Let's begin with the starting design and the way it sits on its target. The target is a STAS domain-containing protein from Planctomycetota, and the sequence here may be just one domain of it.

The target sequence: MFTRTKQGAVDVIAGTDPLNVDYVDDAAGVIDDCLSSGPARIVVDMRQIPLLDSAGLELLLSLHDRCVERGGMLHLAGPSPLCRDILEVTGVISHFDVFSDPVDAAGSFAQ

The binder is a nanobody, a single antibody domain of 113 residues, numbered here straight along the chain rather than by an antibody scheme.

The starting binder sequence: QVQLQESGGGLVQPGGSLRLSCAASGTKLGYGVNGWYRQAPGKERELVASILGSDLTNYAESVEGRFTISRDNVKNTLYLQMNSLKPEDTAMYYCRDVFTQSWGQGTQVTVSS

Folding the sequences together gives this model.
């Protein structure tokens, strides 16, 4: 399950399912709705996401590129130790600003 | 029970090549994140190369262009092809499966004239 909420003008996407081959399409659908309707200012709240695989990482990279193309940004918040290790070992983490808390990640857009 | 067994290390001259293998049991490598790390005497263990299930690869700057990580999902085996070896590459090399946080016992690579 992936859900969209607002923190001001920022879309916060949270979920409890893995970002893996079984669930990436569900996540992509929620995020596509965000991109169709406003500035591409997105936070992915990863605090309850248990796992990433290659499909999930490819989704995050693709969405980051789409946000940047539209003058926005995608930030990550609260990855678990396992998900953070995956982001670090794969080198994918270098593409993102990573925050401990989705409120802080959303607040970074007000700078 | 997850087991990772490295092989293919040895003594080689500068400029030479080696191919390391890591055979896995108790886990399936093909959909995970797997990596090669190394530890030289007196140094911290460092990431050398990683591979993600879609063949997205990442390399340490010191080895990029010389080393190639690959995986055979049928044999459940991770490889590191090491070309143009330098004395600085001398280290114990370890295989890792990130999803299970498992390490092999290591295989020694020594590059000297």
């Amino acid at each position: 399950m992936f859900t969209r909420t607002k923190q001001g003008a920022v879309d916060v996407i949270a979920g409890t399912d893995p970002l893996n081959v079984d669930y990436v399409d569900d996540a992509a659908g929620v995020i596509d709705d965000c991109l169709s309707s406003g500035p591409a200012r997105i936070v992915v709240d990863m605090r309850q996401i248990p796992l990433l695989d290659s499909a999930g990482l490819e989704l995050l990279l693709s969405l980051h590129d789409r946000c940047v193309e539209r003058g926005g940004m995608l930030h990550l918040a609260g990855p678990s130790p396992l998900c953070r290790d995956i982001l670090e070992v794969t080198g994918v983490i270098s593409h993102f600003d990573v925050f401990s808390d989705p409120v802080d990640a959303a607040g970074s857009f007000a700078q | 029970q997850v087991q990772l067994q490295e092989s293919g290390g040895g003594l080689v001259q500068p400029g030479g090549s080696l191919r390391l293998s890591c055979a896995a049991s108790g886990t399936k490598l093909g959909y995970g994140v797997n990596g090669w790390y190394r530890q030289a005497p007196g140094k911290e263990r460092e990431l050398v190369a990683s591979i993600l299930g879609s063949d997205l690869t990442n390399y340490a700057e010191s080895v990029e262009g010389r080393f190639t990580i690959s995986r055979d999902n049928v044999k459940n085996t991770l490889y590191l092809q090491m070309n143009s070896l330098k004395p600085e590459d001398t280290a114990m090399y370890y295989c890792r499966d990130v999803f299970t946080q498992s390490w092999g016992q290591g295989t020694q690579v020594t590059v000297s004239s």

Every structure and every effect on binding in this talk is computed, and only experiments could confirm any of it.

In the model, the binder sits over a mostly greasy patch of target helix and loop, centred on the target's V89. The binder's V33, in CDR1, rests against the target's V89 and T90. From the framework, L47 also touches V89. In CDR2, S50 and N58 each hydrogen-bond to the backbone of V89, with N58 also against T90. L52 of the binder lies among the target's S54, L57 and T90, while the binder's own S54 hydrogen-bonds to the target's E58. In CDR3, R96 makes a salt bridge with D85, V98 touches V89, and F99 sits against L51 and I86.

Each round tries one mutation or several on the incumbent, the best design so far. A variant replaces the incumbent only if it ranks better. Try to guess each result before I give it.

## Round 1: S54Y, N58W, V98K, F99V

Four mutations arrive together. In the incumbent, S54 hydrogen-bonds to the target's E58, N58 bonds to the backbone of V89 and touches T90, V98 leans on V89, and F99 covers L51 and I86.

Effect on affinity, all four combined: detrimental, by prediction. The incumbent stays. The model can't place any of the new side chains reliably, so there are no new contacts to describe. One plausible factor is V98K, which puts a charge where a nonpolar side chain met a valine, but the round can't separate the four.

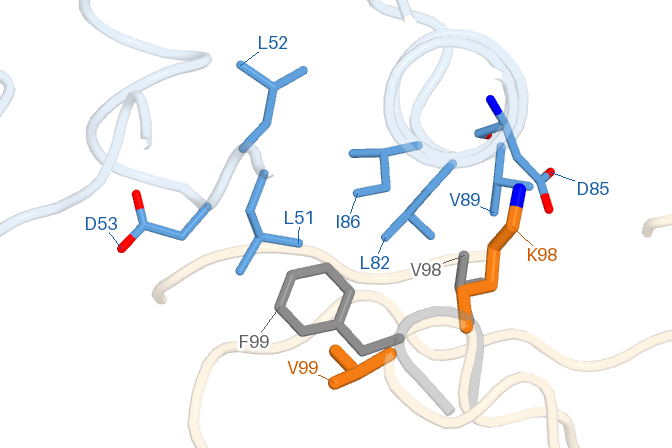
F99V and V98K laid onto the earlier design's pose, with the old side chains gray, the new ones orange, and the target's L51, L52, D53, L82, D85, I86 and V89 blue. In every panel, a dashed line is a polar contact in that particular model; the text counts only contacts that most of the models share.

## Round 2: G53R, F99Y

G53, in CDR2, has only a slight contact with the target's S54. F99, in CDR3, sits against L51 and I86. Here the glycine becomes a long, charged arginine, and the phenylalanine gains a hydroxyl.

Model output for G53R with F99Y: impaired predicted binding to the target. The incumbent holds its place. Neither new side chain gets a dependable position, so the contacts don't explain the drop. With two mutations at once, we can't say which one is responsible.

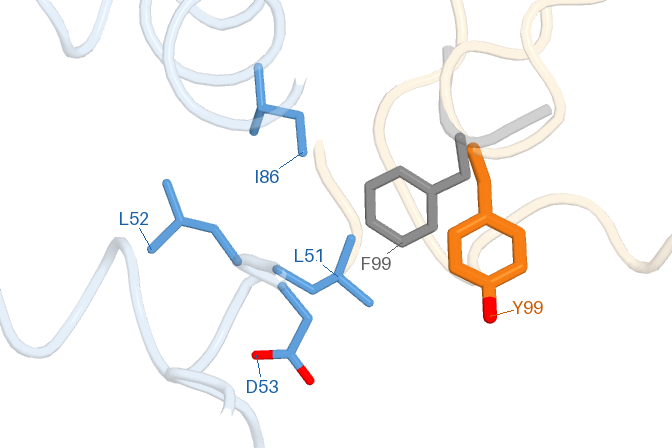
F99Y laid onto the earlier design's pose, with the target's L51, L52, D53 and I86.

## Round 3: S54N

Now a single mutation. The binder's S54, in CDR2, hydrogen-bonds to the target's E58, and asparagine takes its place.

S54N is predicted to render the binder neither more nor less potent at binding the target. A tie doesn't unseat the incumbent, so S54 stays. The model is unsure where N54 goes, and we can't tell whether the bond to E58 survives. Asparagine is also small and polar, which may be why so little changes.

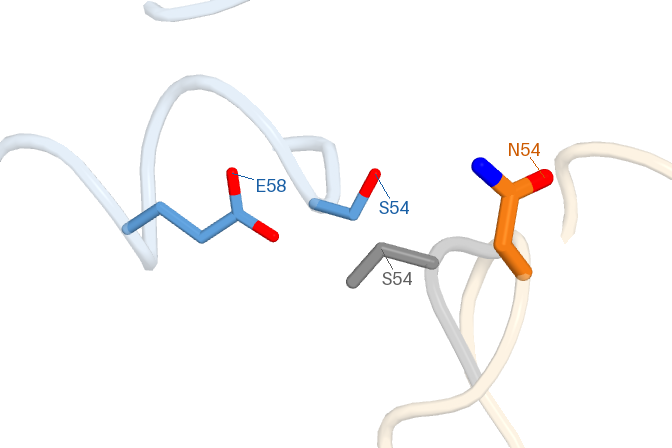
S54N, with the target's S54 and E58.

## Round 4: Y31S, L52I

Y31, in CDR1, has no steady contact with the target. L52, in CDR2, lies against the target's S54, L57 and T90. The first becomes serine, the second isoleucine.

Effect on affinity, Y31S with L52I: beneficial, by prediction. Both mutations are carried forward in a new incumbent. I52 keeps all three of the old contacts and adds the target's D53, while S31 still touches nothing steadily. The branched isoleucine may simply fit this spot well, though the pair was never split, so the credit remains shared.

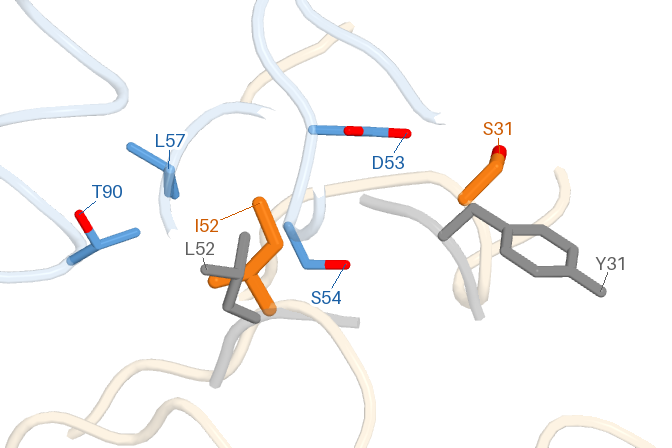
L52I and Y31S, with the target's D53, S54, L57 and T90.

## Round 5: G53Y

Back to G53, which only grazes the target's S54. This time it becomes tyrosine, with nothing else altered.

Model output for G53Y: strongly impaired predicted binding to the target. The incumbent keeps its glycine. The tyrosine can't be placed with any confidence. Glycine has no side chain and tyrosine has a large one, so the likely trouble is a lack of room.

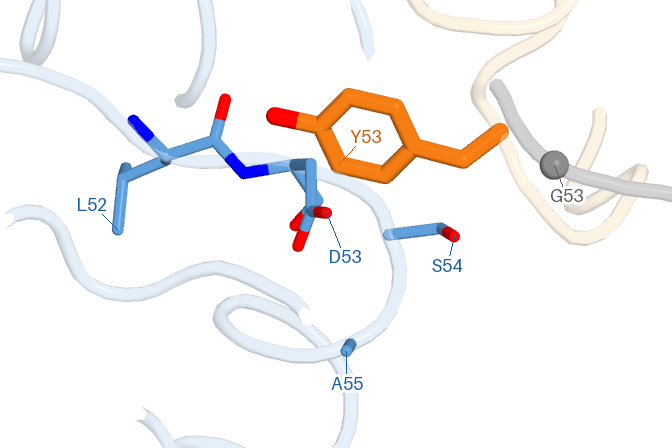
G53Y laid onto the earlier design's pose, with the target's L52, D53, S54 and A55.

## Round 6: I52P

I52 arrived two rounds ago and touches the target's D53, S54, L57 and T90. Proline now replaces it.

I52P is predicted to render the binder less potent at binding the target. The drop is plain, and the isoleucine stays. P52 has no trustworthy position in the model. Proline is nonpolar too, so greasiness alone doesn't seem to be enough here; its smaller, rigid ring may be a poor substitute.

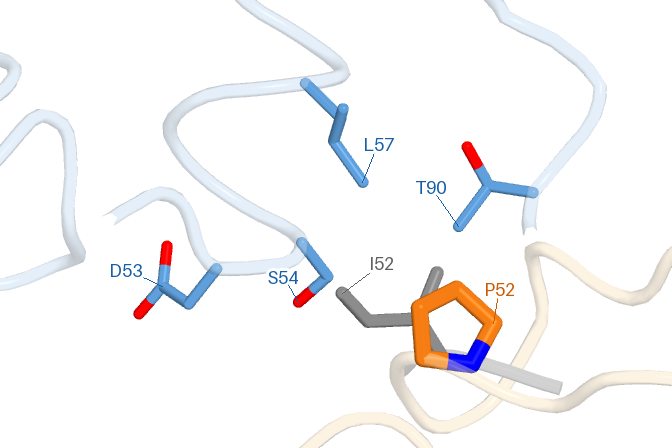
I52P, with the target's D53, S54, L57 and T90.

## Round 7: S50D

S50, in CDR2, hydrogen-bonds to the backbone of the target's V89 and also rests against that residue. The mutation turns this small neutral side chain into an acid.

Effect on affinity, S50D: severely detrimental, by prediction. The incumbent is unchanged. The model offers no reliable pose for D50. Aspartate brings a negative charge to a spot beside a nonpolar valine, and that is the likely problem.

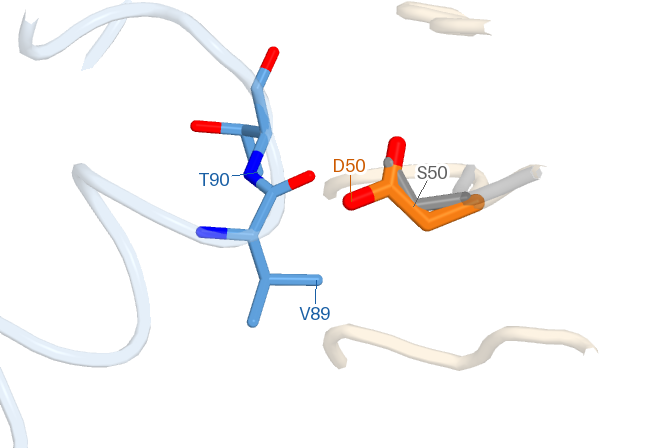
S50D laid onto the earlier design's pose, with the target's V89 and T90.

## Round 8: V33Y, I52H

V33 now touches I86 and V89 of the target, and I52 covers D53, S54, L57 and T90. Tyrosine goes in at 33 and histidine at 52.

Model output for V33Y with I52H: strongly impaired predicted binding to the target. The incumbent survives again. Neither ring can be placed with confidence. Both mutations put bulkier, more polar groups where compact greasy ones sat, which may explain the loss, but their shares can't be separated.

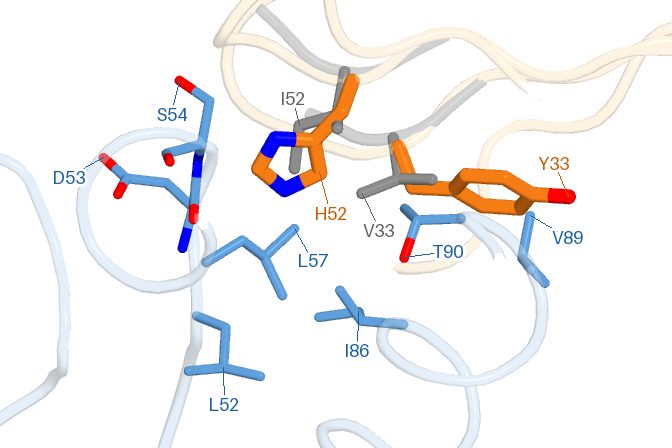
I52H and V33Y laid onto the earlier design's pose, with the target's L52, D53, S54, L57, I86, V89 and T90.

## Round 9: V33L

Position 33 again, on its own. V33 sits against the target's I86 and V89, and leucine is one carbon longer.

V33L is predicted to render the binder more potent at binding the target. L33 moves into the incumbent. It keeps I86 and V89 and adds T90, while I52 gives up its own contact with T90. The likely gain is a little more nonpolar surface in a greasy spot.

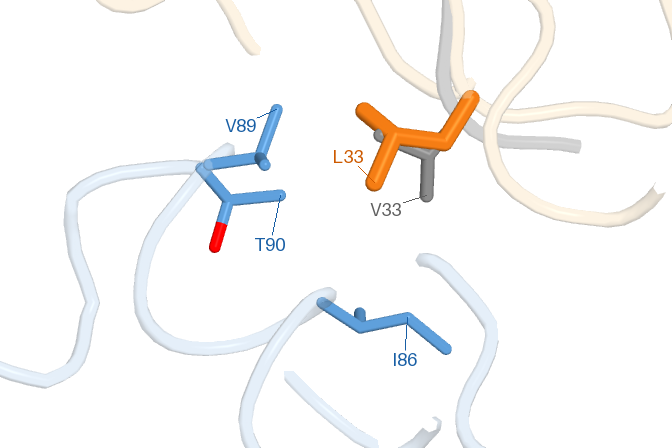
V33L, with the target's I86, V89 and T90.

## Round 10: S50N, I52Y, R96K, Q101Y

Four mutations at once. S50 bonds to the backbone of V89 and rests against it. I52 touches the target's D53, S54 and L57. R96 forms the salt bridge with D85, and Q101, in CDR3, has slight contact with L82 and D85.

Effect on affinity, all four combined: severely detrimental, by prediction. The incumbent remains. None of the four new side chains has a dependable position. R96K preserves the positive charge, so a loss of charge is no explanation; beyond that, the round doesn't reveal which mutation hurts.

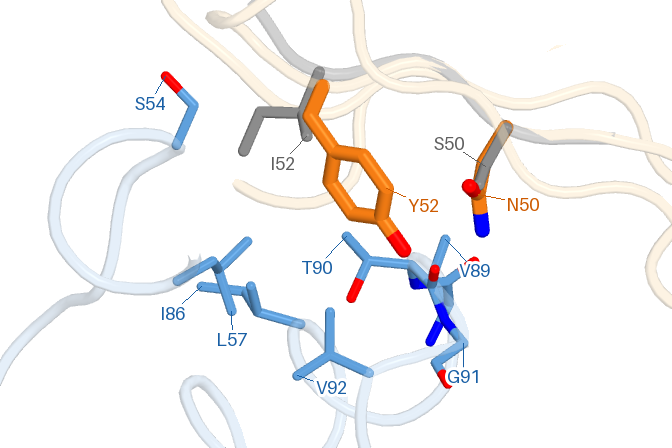
I52Y and S50N laid onto the earlier design's pose, with the target's S54, L57, I86, V89, T90, G91 and V92.

## Round 11: S50E

S50 is tested alone once more, with its hydrogen bond to the V89 backbone and its contact with V89 itself. Glutamate replaces it.

Model output for S50E: strongly impaired predicted binding to the target. The serine stays in the incumbent. As with aspartate, the model can't settle the new side chain. Glutamate is longer but carries the same negative charge, so the same inference applies: an acid suits this spot badly.

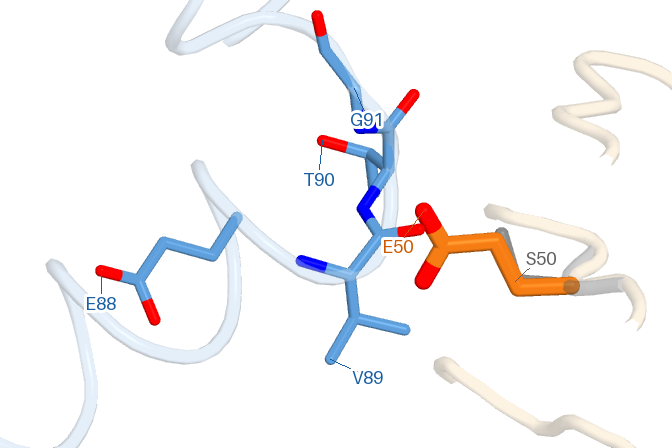
S50E laid onto the earlier design's pose, with the target's E88, V89, T90 and G91.

## Round 12: D55N

D55, in CDR2, sits close to the target's E58, and both are negatively charged. Asparagine has a similar size and shape without the charge.

D55N is predicted to render the binder neither more nor less potent at binding the target. The incumbent keeps its aspartate. N55 makes no steady contact with the target. The like charges are gone, yet nothing replaces them, which may be why the ranking hardly moves.

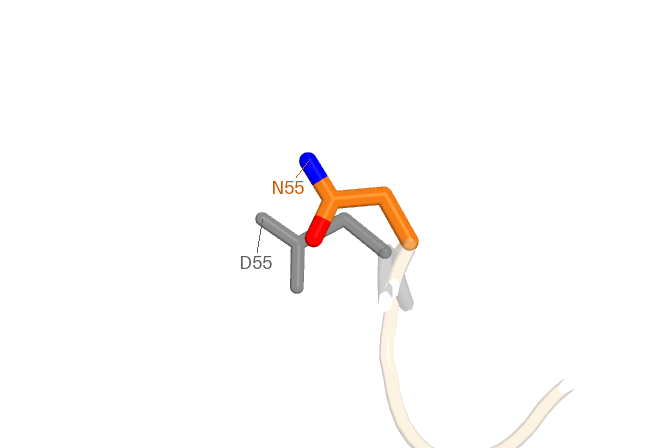
D55N, with no target residue close enough to be drawn.

## Round 13: L33V, G53K, N58L, F99Y

Here L33, which touches I86, V89 and T90, goes back to valine. G53, just grazing the target's S54, becomes lysine. N58, bonded to the V89 backbone and against T90, becomes leucine. F99, on L51 and I86, becomes tyrosine.

Effect on affinity, all four combined: severely detrimental, by prediction. No change to the incumbent. The model has no reliable placement for any of the four. N58L removes a side chain able to hydrogen-bond, and that may contribute, but the blame can't be divided.

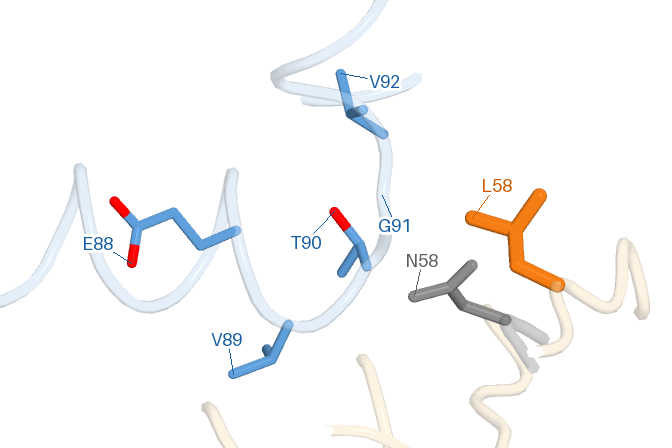
N58L, with the target's E88, V89, T90, G91 and V92.

## Round 14: L33R, S50G, I52S, N58I

Four central positions change together. L33 covers I86, V89 and T90; S50 and N58 both bond to the backbone of V89; I52 lies on the target's D53, S54 and L57.

Model output for this set: strongly impaired predicted binding to the target. The incumbent stands. None of the new side chains can be placed dependably. Taken together, the mutations put polar or charged groups in greasy spots and remove two hydrogen-bonding side chains, so a large loss is no surprise, though no single one can be held responsible.

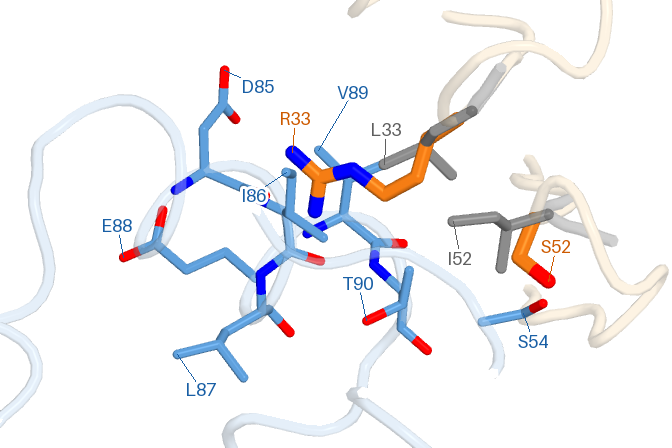
L33R and I52S laid onto the earlier design's pose, with the target's S54, D85, I86, L87, E88, V89 and T90.

## Round 15: N58S

N58 gets a test of its own. It hydrogen-bonds to the backbone of V89 and rests against T90, and serine is shorter but still polar.

N58S is predicted to render the binder less potent at binding the target. Asparagine remains in the incumbent. S58 has only slight contact with V89, T90 and G91, and the hydrogen bond is gone. I52 regains T90, which evidently doesn't make up for it. Serine is probably too short to do asparagine's job.

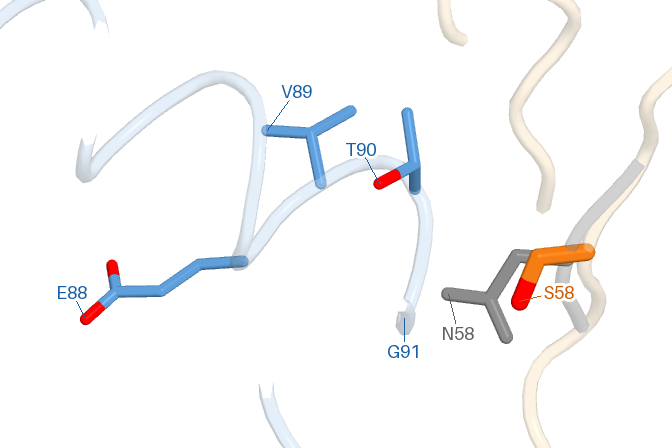
N58S, with the target's E88, V89, T90 and G91.

## Round 16: F99Y

F99Y has appeared twice in company, and now it comes alone. F99 sits against the target's L51 and I86.

Effect on affinity, F99Y: beneficial, by prediction. Y99 joins the incumbent. It keeps L51 and I86 and adds a hydrogen bond to the backbone of the target's L52. The aromatic ring is retained and the new hydroxyl can hydrogen-bond, which likely accounts for the gain. The earlier losses therefore need not be laid on this mutation.

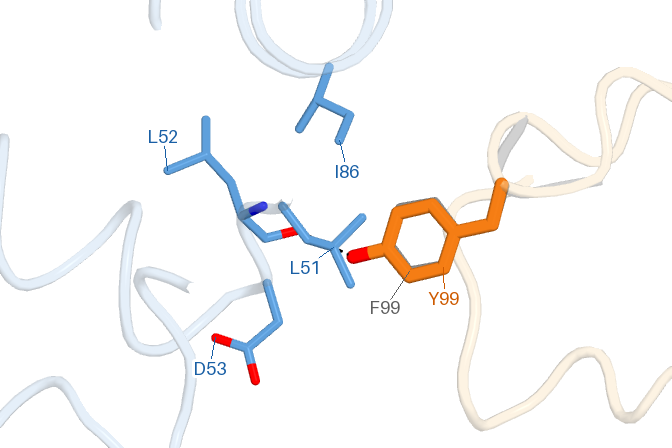
F99Y, with the target's L51, L52, D53 and I86.

## Round 17: G32S, D55N, L56I, T57I

Four more together. G32, D55 and T57 have no steady contact with the target at this point, and L56, in CDR2, only brushes the target's L57.

Model output for this set: improved predicted binding to the target. All four mutations enter the incumbent. N55 now hydrogen-bonds to E58, and I56 lies against the target's S54, L57 and E58. S32 and I57 still touch nothing steadily, and V98 loses its contact with V89. The new CDR2 contacts probably help, but the four were never tested apart.

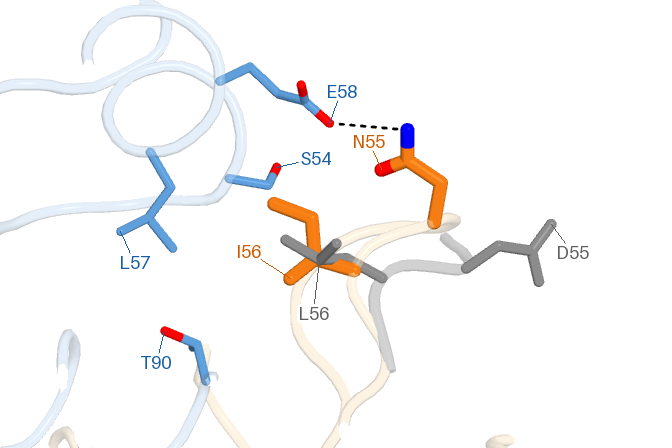
L56I and D55N, with the target's S54, L57, E58 and T90.

## Round 18: R96L

R96, in CDR3, makes the salt bridge with the target's D85. Leucine is nonpolar and carries no charge.

R96L is predicted to render the binder less potent at binding the target. The arginine stays. L96 finds no steady contact, and the salt bridge is lost. An uncharged side chain can't pair with the acid at D85, which is the likely reason.

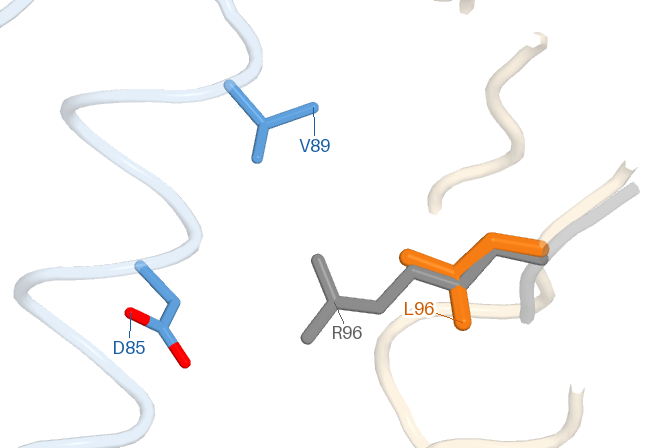
R96L, with the target's D85 and V89.

## Round 19: S50L, G53S, N55Y, R96H

S50 bonds to the V89 backbone and rests on V89, G53 grazes the target's S54, N55 bonds to E58, and R96 pairs with D85. All four change at once.

Effect on affinity, all four combined: severely detrimental, by prediction. The incumbent is untouched. The model places none of the new side chains reliably. Several polar contacts are put at risk together, which may be the cause, but the round can't rank them.

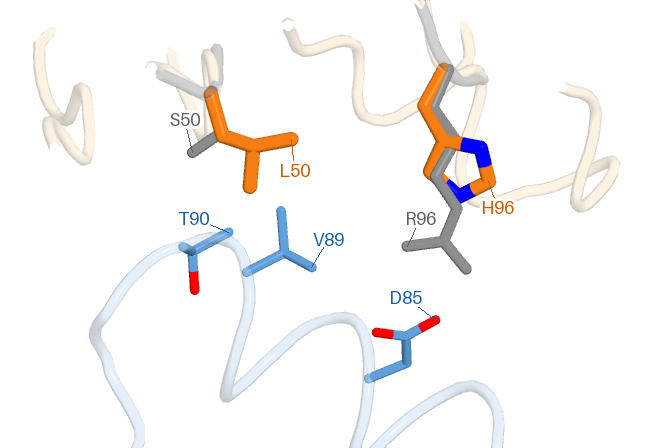
S50L and R96H laid onto the earlier design's pose, with the target's D85, V89 and T90.

## Where the design ends up

The overall best is the incumbent from round 17. It differs from the start by Y31S, G32S, V33L, L52I, D55N, L56I, T57I and F99Y, and it is predicted to bind far better than the starting design, with a confidently modelled interface.

The final binder sequence: QVQLQESGGGLVQPGGSLRLSCAASGTKLGSSLNGWYRQAPGKERELVASIIGSNIINYAESVEGRFTISRDNVKNTLYLQMNSLKPEDTAMYYCRDVYTQSWGQGTQVTVSS

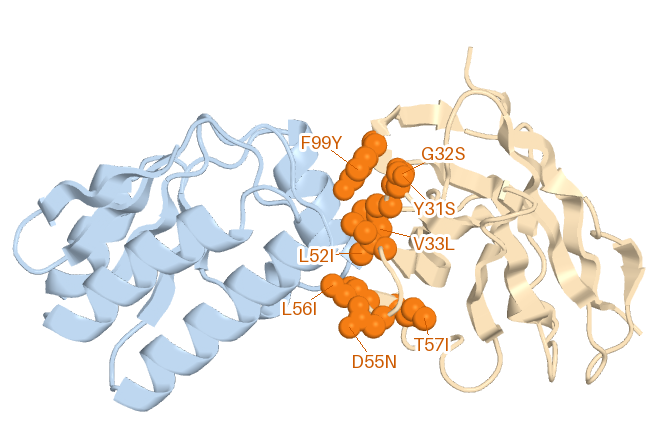
The whole final complex, with the target pale blue, the binder pale orange, and the side chains that differ from the start as orange spheres.

## What this target wants from a binder

The predictions favor a greasy centre edged with a few well-placed polar contacts. At 33, leucine suits the patch formed by I86, V89 and T90 and is predicted to beat valine; tyrosine and arginine appear only in losing combinations. At 52, isoleucine fits beside the target's D53, S54 and L57. Proline does worse there on its own, while histidine, tyrosine and serine fail only in company.

At 50, keep the small serine that bonds to the V89 backbone. Either acid alone is predicted to be very costly, and no other replacement helps, though the rest were never isolated. At 58, asparagine makes a second bond to that backbone, and serine falls short.

At 96, arginine pairs with D85, and losing the charge costs affinity in the model. Lysine was tried only in a losing group, so it remains unsettled. At 99, tyrosine is favored: an aromatic ring for L51 and I86, and a hydroxyl for the backbone of L52.

Near E58, neutral polar N55 and nonpolar I56 look useful, but they arrived together with two other mutations, and D55N alone made no difference in an earlier background. At 53, leave the glycine: tyrosine alone is predicted to do great harm, and every other substitution there sits in a losing set.

So what the predictions favor is compact nonpolar side chains over the centre, neutral hydrogen-bonding ones at the V89 backbone, and a positive charge facing D85. What they warn against is acid at 50 and bulk at 53.